Q: The target is the bacterial SsrA-binding protein, with this sequence: MATRKKSKPAAGAGSRTIALNKKARHDYALEERLEAGLALEGWEVKSLRAGRVQLRESYVLIKDAEAWLFGTHISPLTSASTHVHPDPTRTRKLLLHRTELNKLIGAVERKGYALVPLAMYWKRGRAKLEIALAKGKKAHDKRATEKERDWQREKQRLLRRA

The starting minibinder is: MSLEERIERLARRVAEEHGVRRPRIEVVKQKGYKSAPDYYYVFVYARVPGGEVRLAIVIHIRRDGDVIKVRSRPEFREIRDDLLERLRELIRAS

The predicted pose of the binder on its target:
């Protein structure tokens, strides 16, 4: 298993970042990281080249013994919009080796880990997603964090957008 | 019927009652970490003004009824609140 990289995204030589999920480190204690492929349609590849993706509110979940990326919005380019029925928010299958997938399924189902999308990037012409096994906070800690966030929203958004 | 299926039916019904045509609902159960209860993601995809389908509502709720996170697009805020209230009732009754 590859050692964790602390200060850099999974991108290396020949890699190029598409999107980052910086909020993830705020919400979770991140542990083991893995690289997954994405089952993409041609119009999505074109859109990713143009950076037309939002990763911030995306979710990685196990469903039907596979790993899926939920809620990611990839905006079609104008030329791609003439293709048959692009769905910007379709749920996308992650591509993992079976041994990796079995490990993630075990961690989620038996040990209660969350899967957190960290970064999307190009590697050897293919789009990749870095995901992490993450400890969810205890019920009290999660509730306190959620309530604190709601509290900050009510106290005004003087410093930033709401 | 599983709780997941009951949640999906509830979310579809609430969305349709509010005039959403052909909503897409996805419900995913996840195990809680250590002693935390299991939890559910409820995703509602709906057509927005301008005609495209977007992720309109996300509800992240624990099996014990505690709400972890609730988000919606502004135009779906009323639907979100109605769904959340009825979802908490469903979970508590289950």
């Amino acid at each position: 298993m590859a050692t964790r990289k602390k200060s850099k995204p999974a991108a290396g030589a020949g890699s190029r970042t598409i999107a980052l999920n910086k909020k993830a480190r705020h919400d979770y204690a991140l542990e083991e990281r893995l690289e997954a492929g994405l089952a993409l349609e041609g119009w999505e590849v074109k859109s990713l080249r143009a950076g037309r993706v939002q990763l911030r509110e995306s979710y990685v979940l196990i469903k039907d013994a596979e790993a899926w990326l939920f809620g990611t919005h990839i905006s079609p380019l104008t030329s791609a919009s003439t293709h048959v029925h692009p769905d910007p928010t379709r749920t996308r299958k992650l591509l993992l080796h079976r041994t990796e997938l079995n490990k993630l399924i075990g961690a989620v189902e038996r040990k209660g880990y969350a899967l957190v999308p960290l970064a999307m990037y190009w590697k050897r012409g293919r789009a990749k997603l870095e995901i992490a096994l993450a400890k969810g906070k205890k019920a009290h800690d999660k509730r306190a964090t959620e309530k604190e966030r709601d509290w900050q929203r009510e106290k005004q958004r003087l410093l930033r957008r709401a | 019927m599983s709780l997941e299926e009951r949640i999906e039916r509830l979310a579809r019904r609430v969305a349709e009652e509010h005039g959403v045509r052909r909503p897409r609902i996805e419900v995913v159960k996840q195990k809680g970490y250590k002693s935390a209860p299991d939890y559910y993601y409820v995703f509602v995809y709906a057509r927005v003004p301008g005609g495209e389908v977007r992720l309109a509502i996300v509800i992240h709720i624990r099996r014990d009824g505690d709400v972890i996170k609730v988000r919606s697009r502004p135009e779906f805020r009323e639907i979100r609140d109605d769904l959340l209230e009825r979802l908490r009732e469903l979970i508590r009754a289950s």

A: All structures and binding effects discussed here come from computed predictions, not from measurements.

Q: The first swap is F43→H, in the binder's second strand, where the phenylalanine rests against the target's Y59, L61 and F70. Does the mutant bind more or less avidly?

A: Less avidly, the prediction says, so the starting design remains the incumbent. The binder shifts, and histidine keeps only the Y59 contact. A smaller, more polar ring probably covers this hydrophobic patch less well.

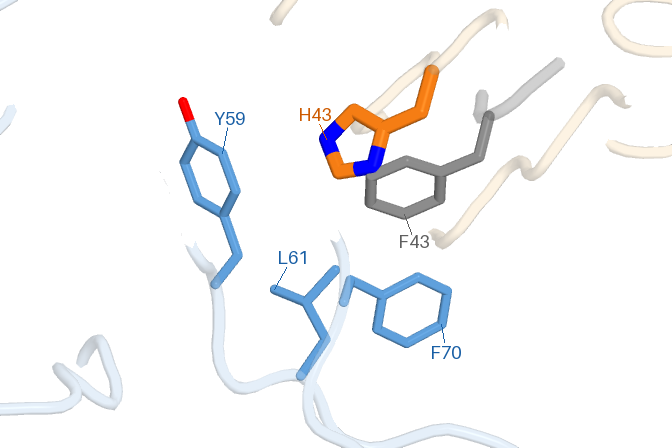
F43→H beside the target's Y59, L61 and F70, with the old side chain gray, the new one orange and target residues blue. Dashes in these pictures mark polar contacts in a single prediction; the discussion ignores those that don't recur across predictions.

Q: E85→R replaces a glutamate in the binder's second helix that has no steady target contact. I need a binder at least as good as the incumbent. Does this one clear that bar?

A: Yes, it is predicted to surpass it, and becomes the incumbent. The arginine makes no steady contact either, though the binder's E52 gains a hydrogen bond to the target's H73. Any benefit is presumably indirect.

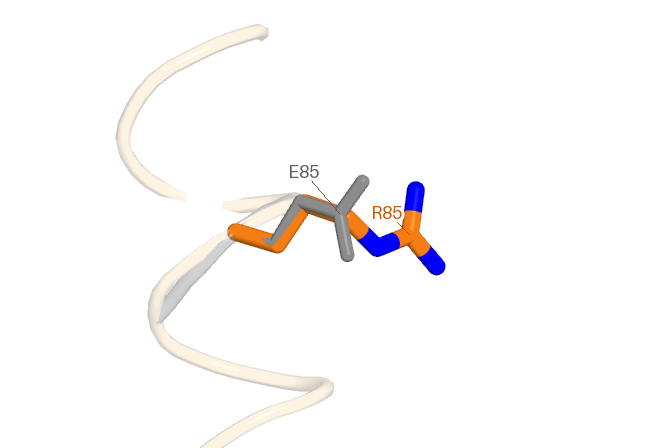
E85→R, with the old binder laid onto the new pose and no target residue near enough to draw.

Q: The binder's R24, in the first strand, hydrogen-bonds to the backbone and side chain of the target's T89. What does R24→E do to binding?

A: Decline, and the predicted drop is large. The pose moves, the bonds to T89 vanish, and glutamate sits near the target's D87. Losing a hydrogen-bond donor and bringing negative charges together probably both hurt.

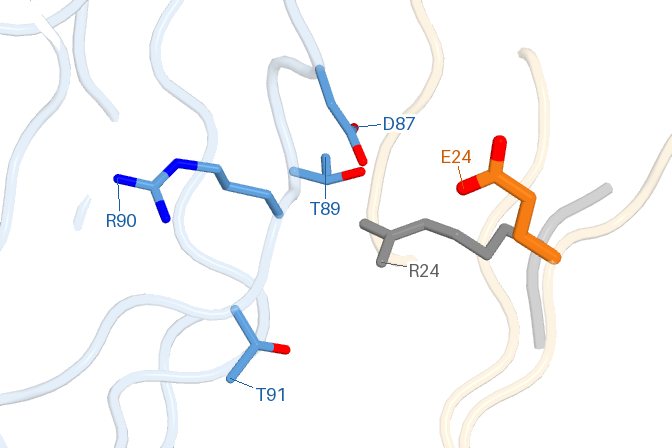
R24→E with the target's D87, T89, R90 and T91.

Q: D81, in the binder's second helix, has no lasting contact with the target. Is binding stronger or weaker after D81→Y?

A: Apparently neither; predicted binding is about the same, and the incumbent stays. In a shifted pose, the tyrosine lies against the target's E154, and the binder's V70 meets the target's W151. These added contacts seem to bring no net benefit.

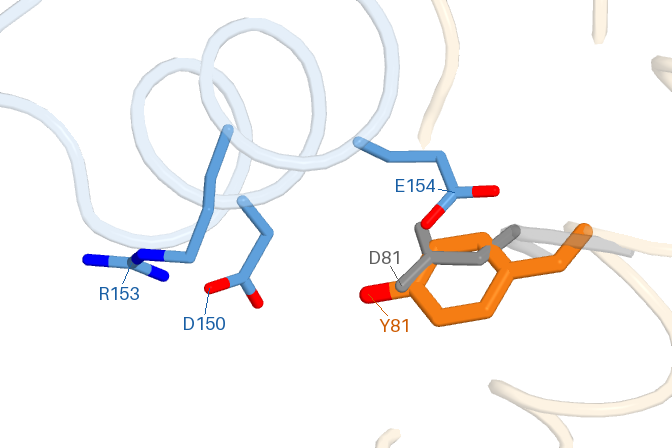
D81→Y with the target's D150, R153 and E154.

Q: E52→K changes the third-strand glutamate that hydrogen-bonds to the target's H73. Is this mutant at least as good as the incumbent?

A: No, it is predicted to fall short. The binder repositions, and lysine only grazes the target's S75. Glutamate can accept a hydrogen bond from histidine and a charged lysine cannot, which may explain the loss.

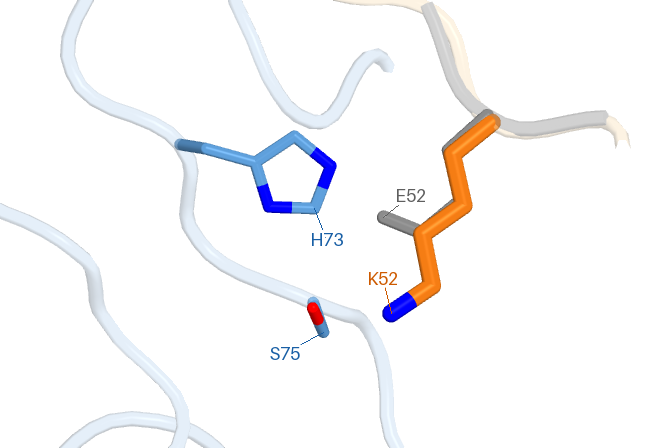
E52→K with the target's H73 and S75.

Q: A36 sits in a binder loop, without steady contact to the target. What is the verdict on A36→P?

A: Improvement, by the prediction, so the incumbent now carries E85→R and A36→P. The pose changes, but proline also stays clear of the target. It may stiffen the loop in a useful shape, though the contacts offer no explanation.

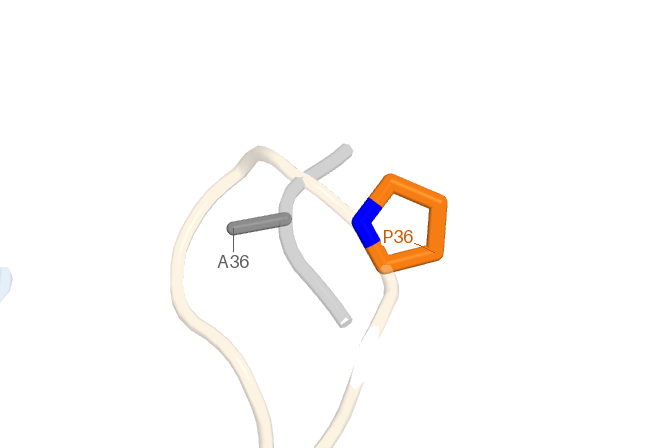
A36→P, with no target residue close enough to show.

Q: L84, in the binder's second helix, holds no steady contact with the target. After L84→R, is binding more or less avid?

A: Neither, it seems; the computed binding is essentially unchanged, and the swap is not kept. The pose shifts and arginine forms a salt bridge with the target's E148. An exposed ion pair competes with water, so it may be worth little.

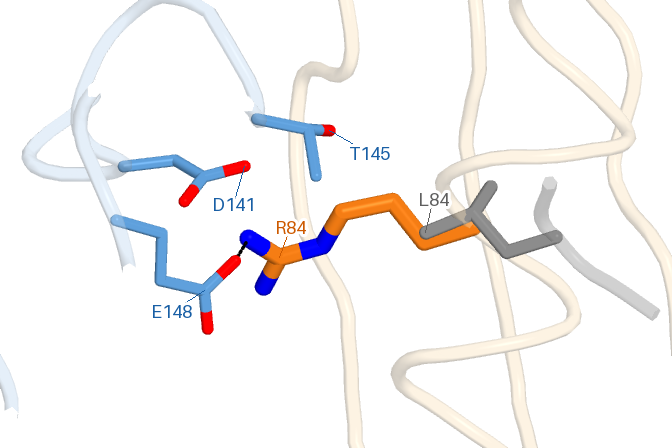
L84→R with the target's D141, T145 and E148.

Q: The binder's R54, in the third strand, hydrogen-bonds to the target's Q54 and leans on its H73. Does R54→Y meet the incumbent's standard?

A: No, it falls far short in the prediction. Tyrosine loses both partners and merely brushes the target's T89. As the binder moves, its Y45 and L55 leave the target's G71, while its Q30 and E52 meet the target's L61 and P88. A rigid ring probably cannot reproduce arginine's flexible reach and hydrogen bonding.

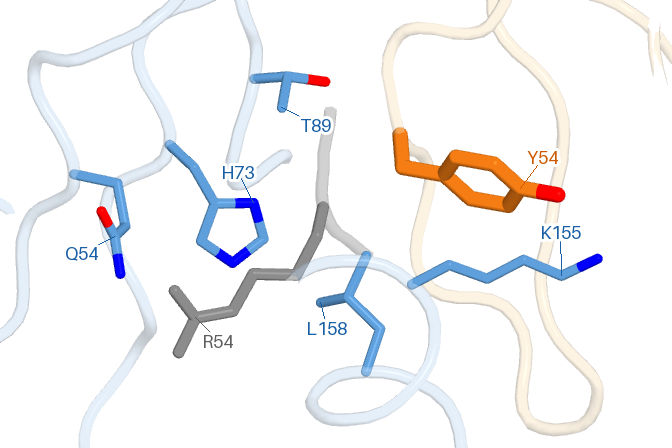
R54→Y with the target's Q54, H73, T89, K155 and L158.

Q: L84→I returns to the helix leucine that lacks a steady target partner. What is the effect on binding?

A: None, to judge by the prediction, and leucine stays. Isoleucine finds no partner either. The pose shifts and the binder's Y33 leaves the target's G112, a contact that appears dispensable.

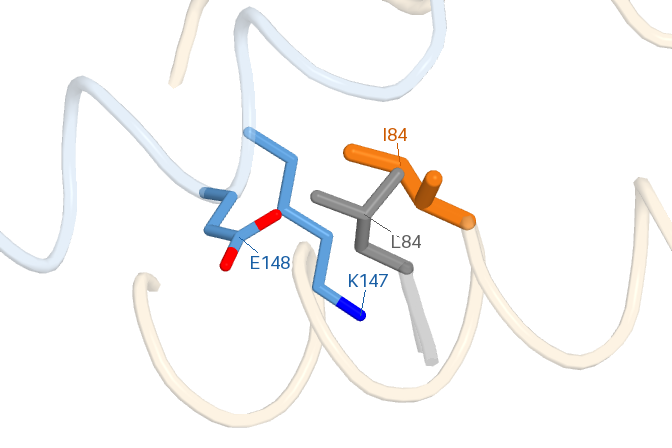
L84→I with the target's K147 and E148.

Q: V28, in the binder's first strand, nestles against the target's L61, K63 and F70. Does V28→P make binding more or less avid?

A: Much less avid, the prediction suggests. The mutant has no reliable modelled placement, so its contacts are unknown. Proline lacks a backbone amide hydrogen and fits strands poorly, so it may distort the binding face.

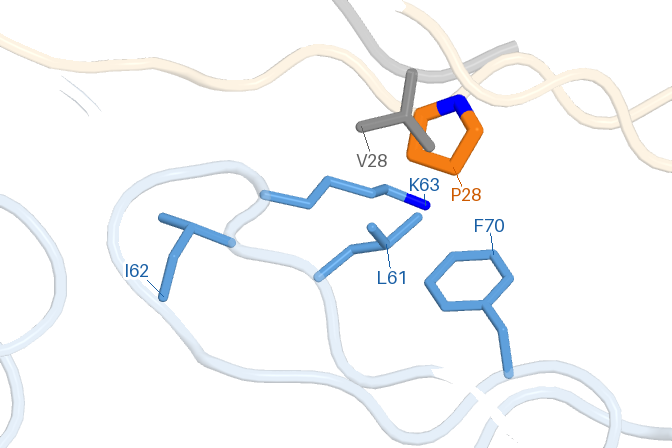
V28→P with the target's L61, I62, K63 and F70.

Q: R92→Y alters a residue late in the binder's second helix with no consistent target contact. Does the mutant hold its own against the incumbent?

A: Yes, it roughly matches it in predicted binding, without replacing it. Tyrosine settles against the target's W151 and K155. An aromatic ring suits such neighbours, but this patch seems to add little.

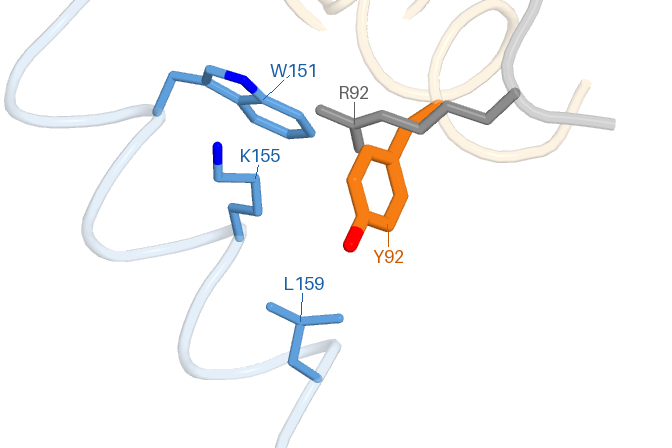
R92→Y with the target's W151, K155 and L159.

Q: L84→M puts a flexible side chain in place of that helix leucine, which has no steady hold on the target. What is the binding consequence?

A: None is predicted, so the incumbent stands. The pose moves, and methionine makes no lasting contact. With arginine, isoleucine and methionine all faring like leucine, this position looks tolerant.

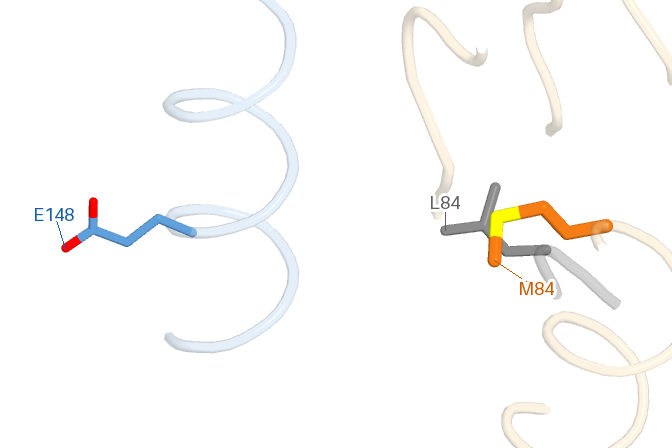
L84→M with the target's E148.

Q: The binder's R80, also in the second helix, has no stable target contact. Does R80→Y strengthen or weaken binding?

A: Apparently neither; the prediction is about level, and arginine stays. Tyrosine only skims the target's E148 and Q152. In the altered pose, the binder's R77 meets the target's W151, while the binder's R71 loses its salt bridge to the target's E57. Gain and loss may cancel.

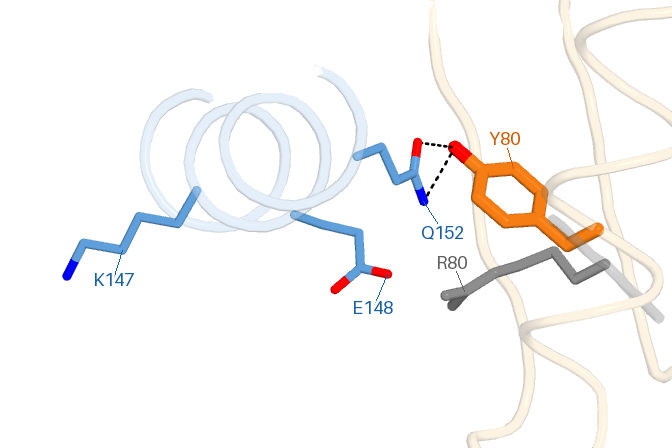
R80→Y with the target's K147, E148 and Q152.

Q: V58, in the binder's third strand, sits against the target's Y59. I need to keep the incumbent's level of binding. Does V58→I manage that?

A: No, it is predicted to miss by a wide margin. Isoleucine still touches Y59, so the contacts alone do not explain it. The pose does shift, suggesting that even one extra carbon may crowd a snug fit.

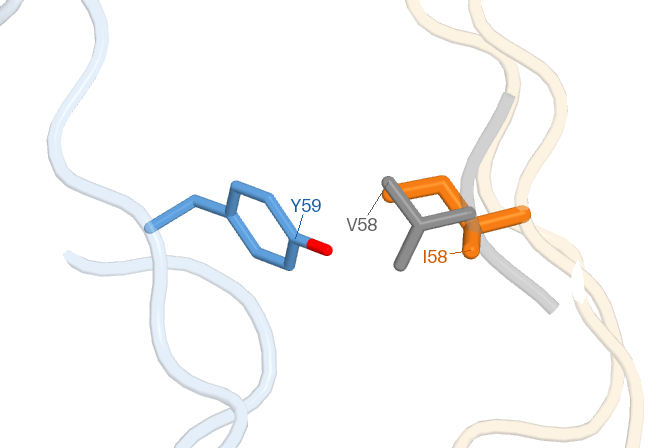
V58→I with the target's Y59.

Q: E26, in the binder's first strand, lies against the target's F70 and hydrogen-bonds to its T91. How would you sum up E26→L?

A: Decline, a steep one as predicted. Leucine leaves F70 and makes only glancing contact with T91. The binder shifts, losing its R24 bond to the target's T89 backbone and its Y45 hold on the target's G71, although its Y33 reaches the target's E109. The glutamate's hydrogen bond, which leucine cannot make, probably helps align its neighbours.

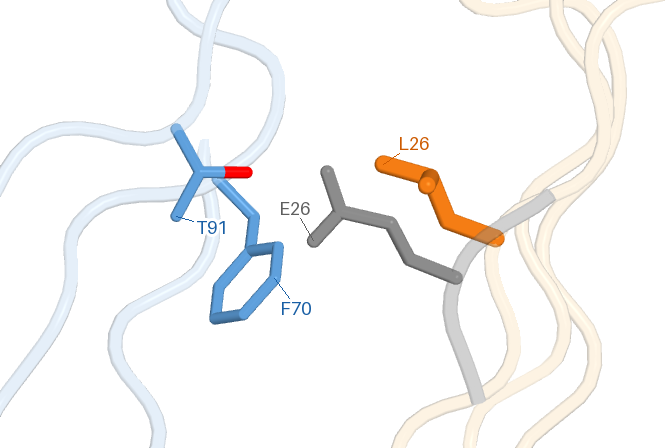
E26→L with the target's F70 and T91.

Q: L55, in the binder's third strand, contacts the target's Y59 and G71. After L55→N, does the binder hold on more or less avidly?

A: More avidly, according to the prediction, and this mutant becomes the incumbent. Asparagine gives up Y59, stays against G71 and hydrogen-bonds to the backbone of the target's E57. The pose adjusts: the binder's R73 takes over from R71 in the salt bridge to E57, and its R80 pairs with the target's E154, although its D81 also nears that negative charge. A small amide probably suits the exposed backbone here, and the rearrangement may contribute too.

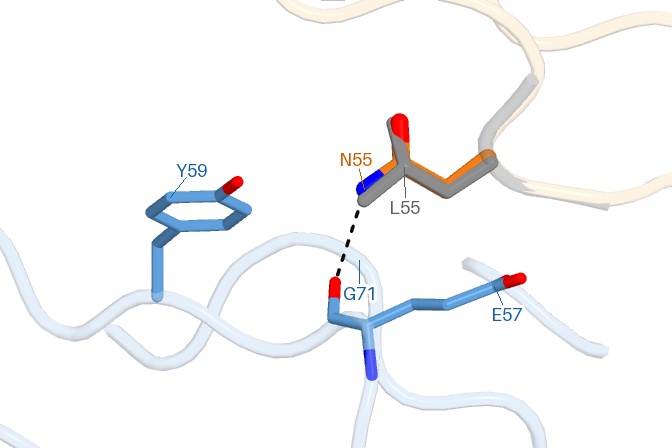
L55→N with the target's E57, Y59 and G71.

Q: Y45, in the binder's second strand, hydrogen-bonds to the backbone of the target's G71 and rests against G71 and T89. Does Y45→M clear the bar set by the incumbent?

A: No, its predicted binding is far weaker. Methionine makes only faint contact with G71 and T89. It lacks both the hydroxyl and the flat ring, and either loss could matter.

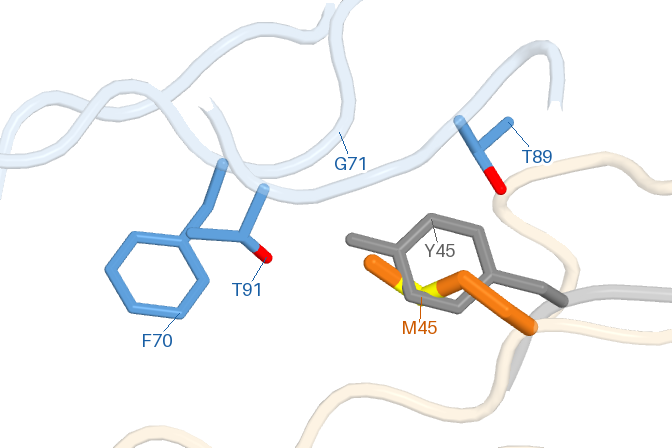
Y45→M with the target's F70, G71, T89 and T91.

Q: Which design comes out best overall?

A: The one carrying E85→R, A36→P and L55→N. It is predicted to bind far better than the start, with a confidently modelled interface. Its sequence is: MSLEERIERLARRVAEEHGVRRPRIEVVKQKGYKSPPDYYYVFVYARVPGGEVRNAIVIHIRRDGDVIKVRSRPEFREIRDDLLRRLRELIRAS

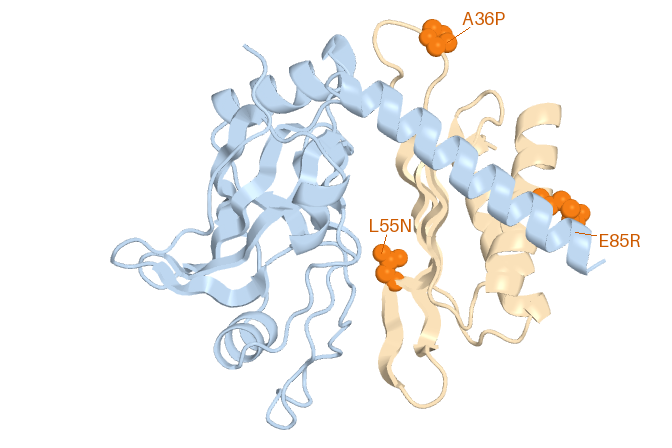
The whole final complex, with the target pale blue, the binder pale orange and the side chains that differ from the start as orange spheres.

Q: What does this target want from a binder?

A: The predictions favor a closely fitted strand face over the target's Y59, L61 and F70. On the binder, that means phenylalanine at 43 and compact valines at 28 and 58, alongside Y41, which was never varied.

Around that patch they favor specific polar partners. The binder's R24 serves the target's D87 and T89, E26 bonds to T91, and Y45 bonds to the G71 backbone. The binder's E52 and R54 engage the target's H73 and Q54, and a small amide at 55 reaches its E57 backbone. Proline at binder position 36 and arginine at 85 are also favored, apparently for indirect reasons.

The predictions argue against reversing the charge at binder positions 24 or 52, replacing the hydrogen-bonding side chains at 26, 45 or 54 with hydrophobic or aromatic substitutes, putting histidine at 43 or proline at 28, and adding bulk at 58. New contacts from binder positions 80, 81, 84 and 92 bring no clear predicted gain, so the strand face is the part to preserve.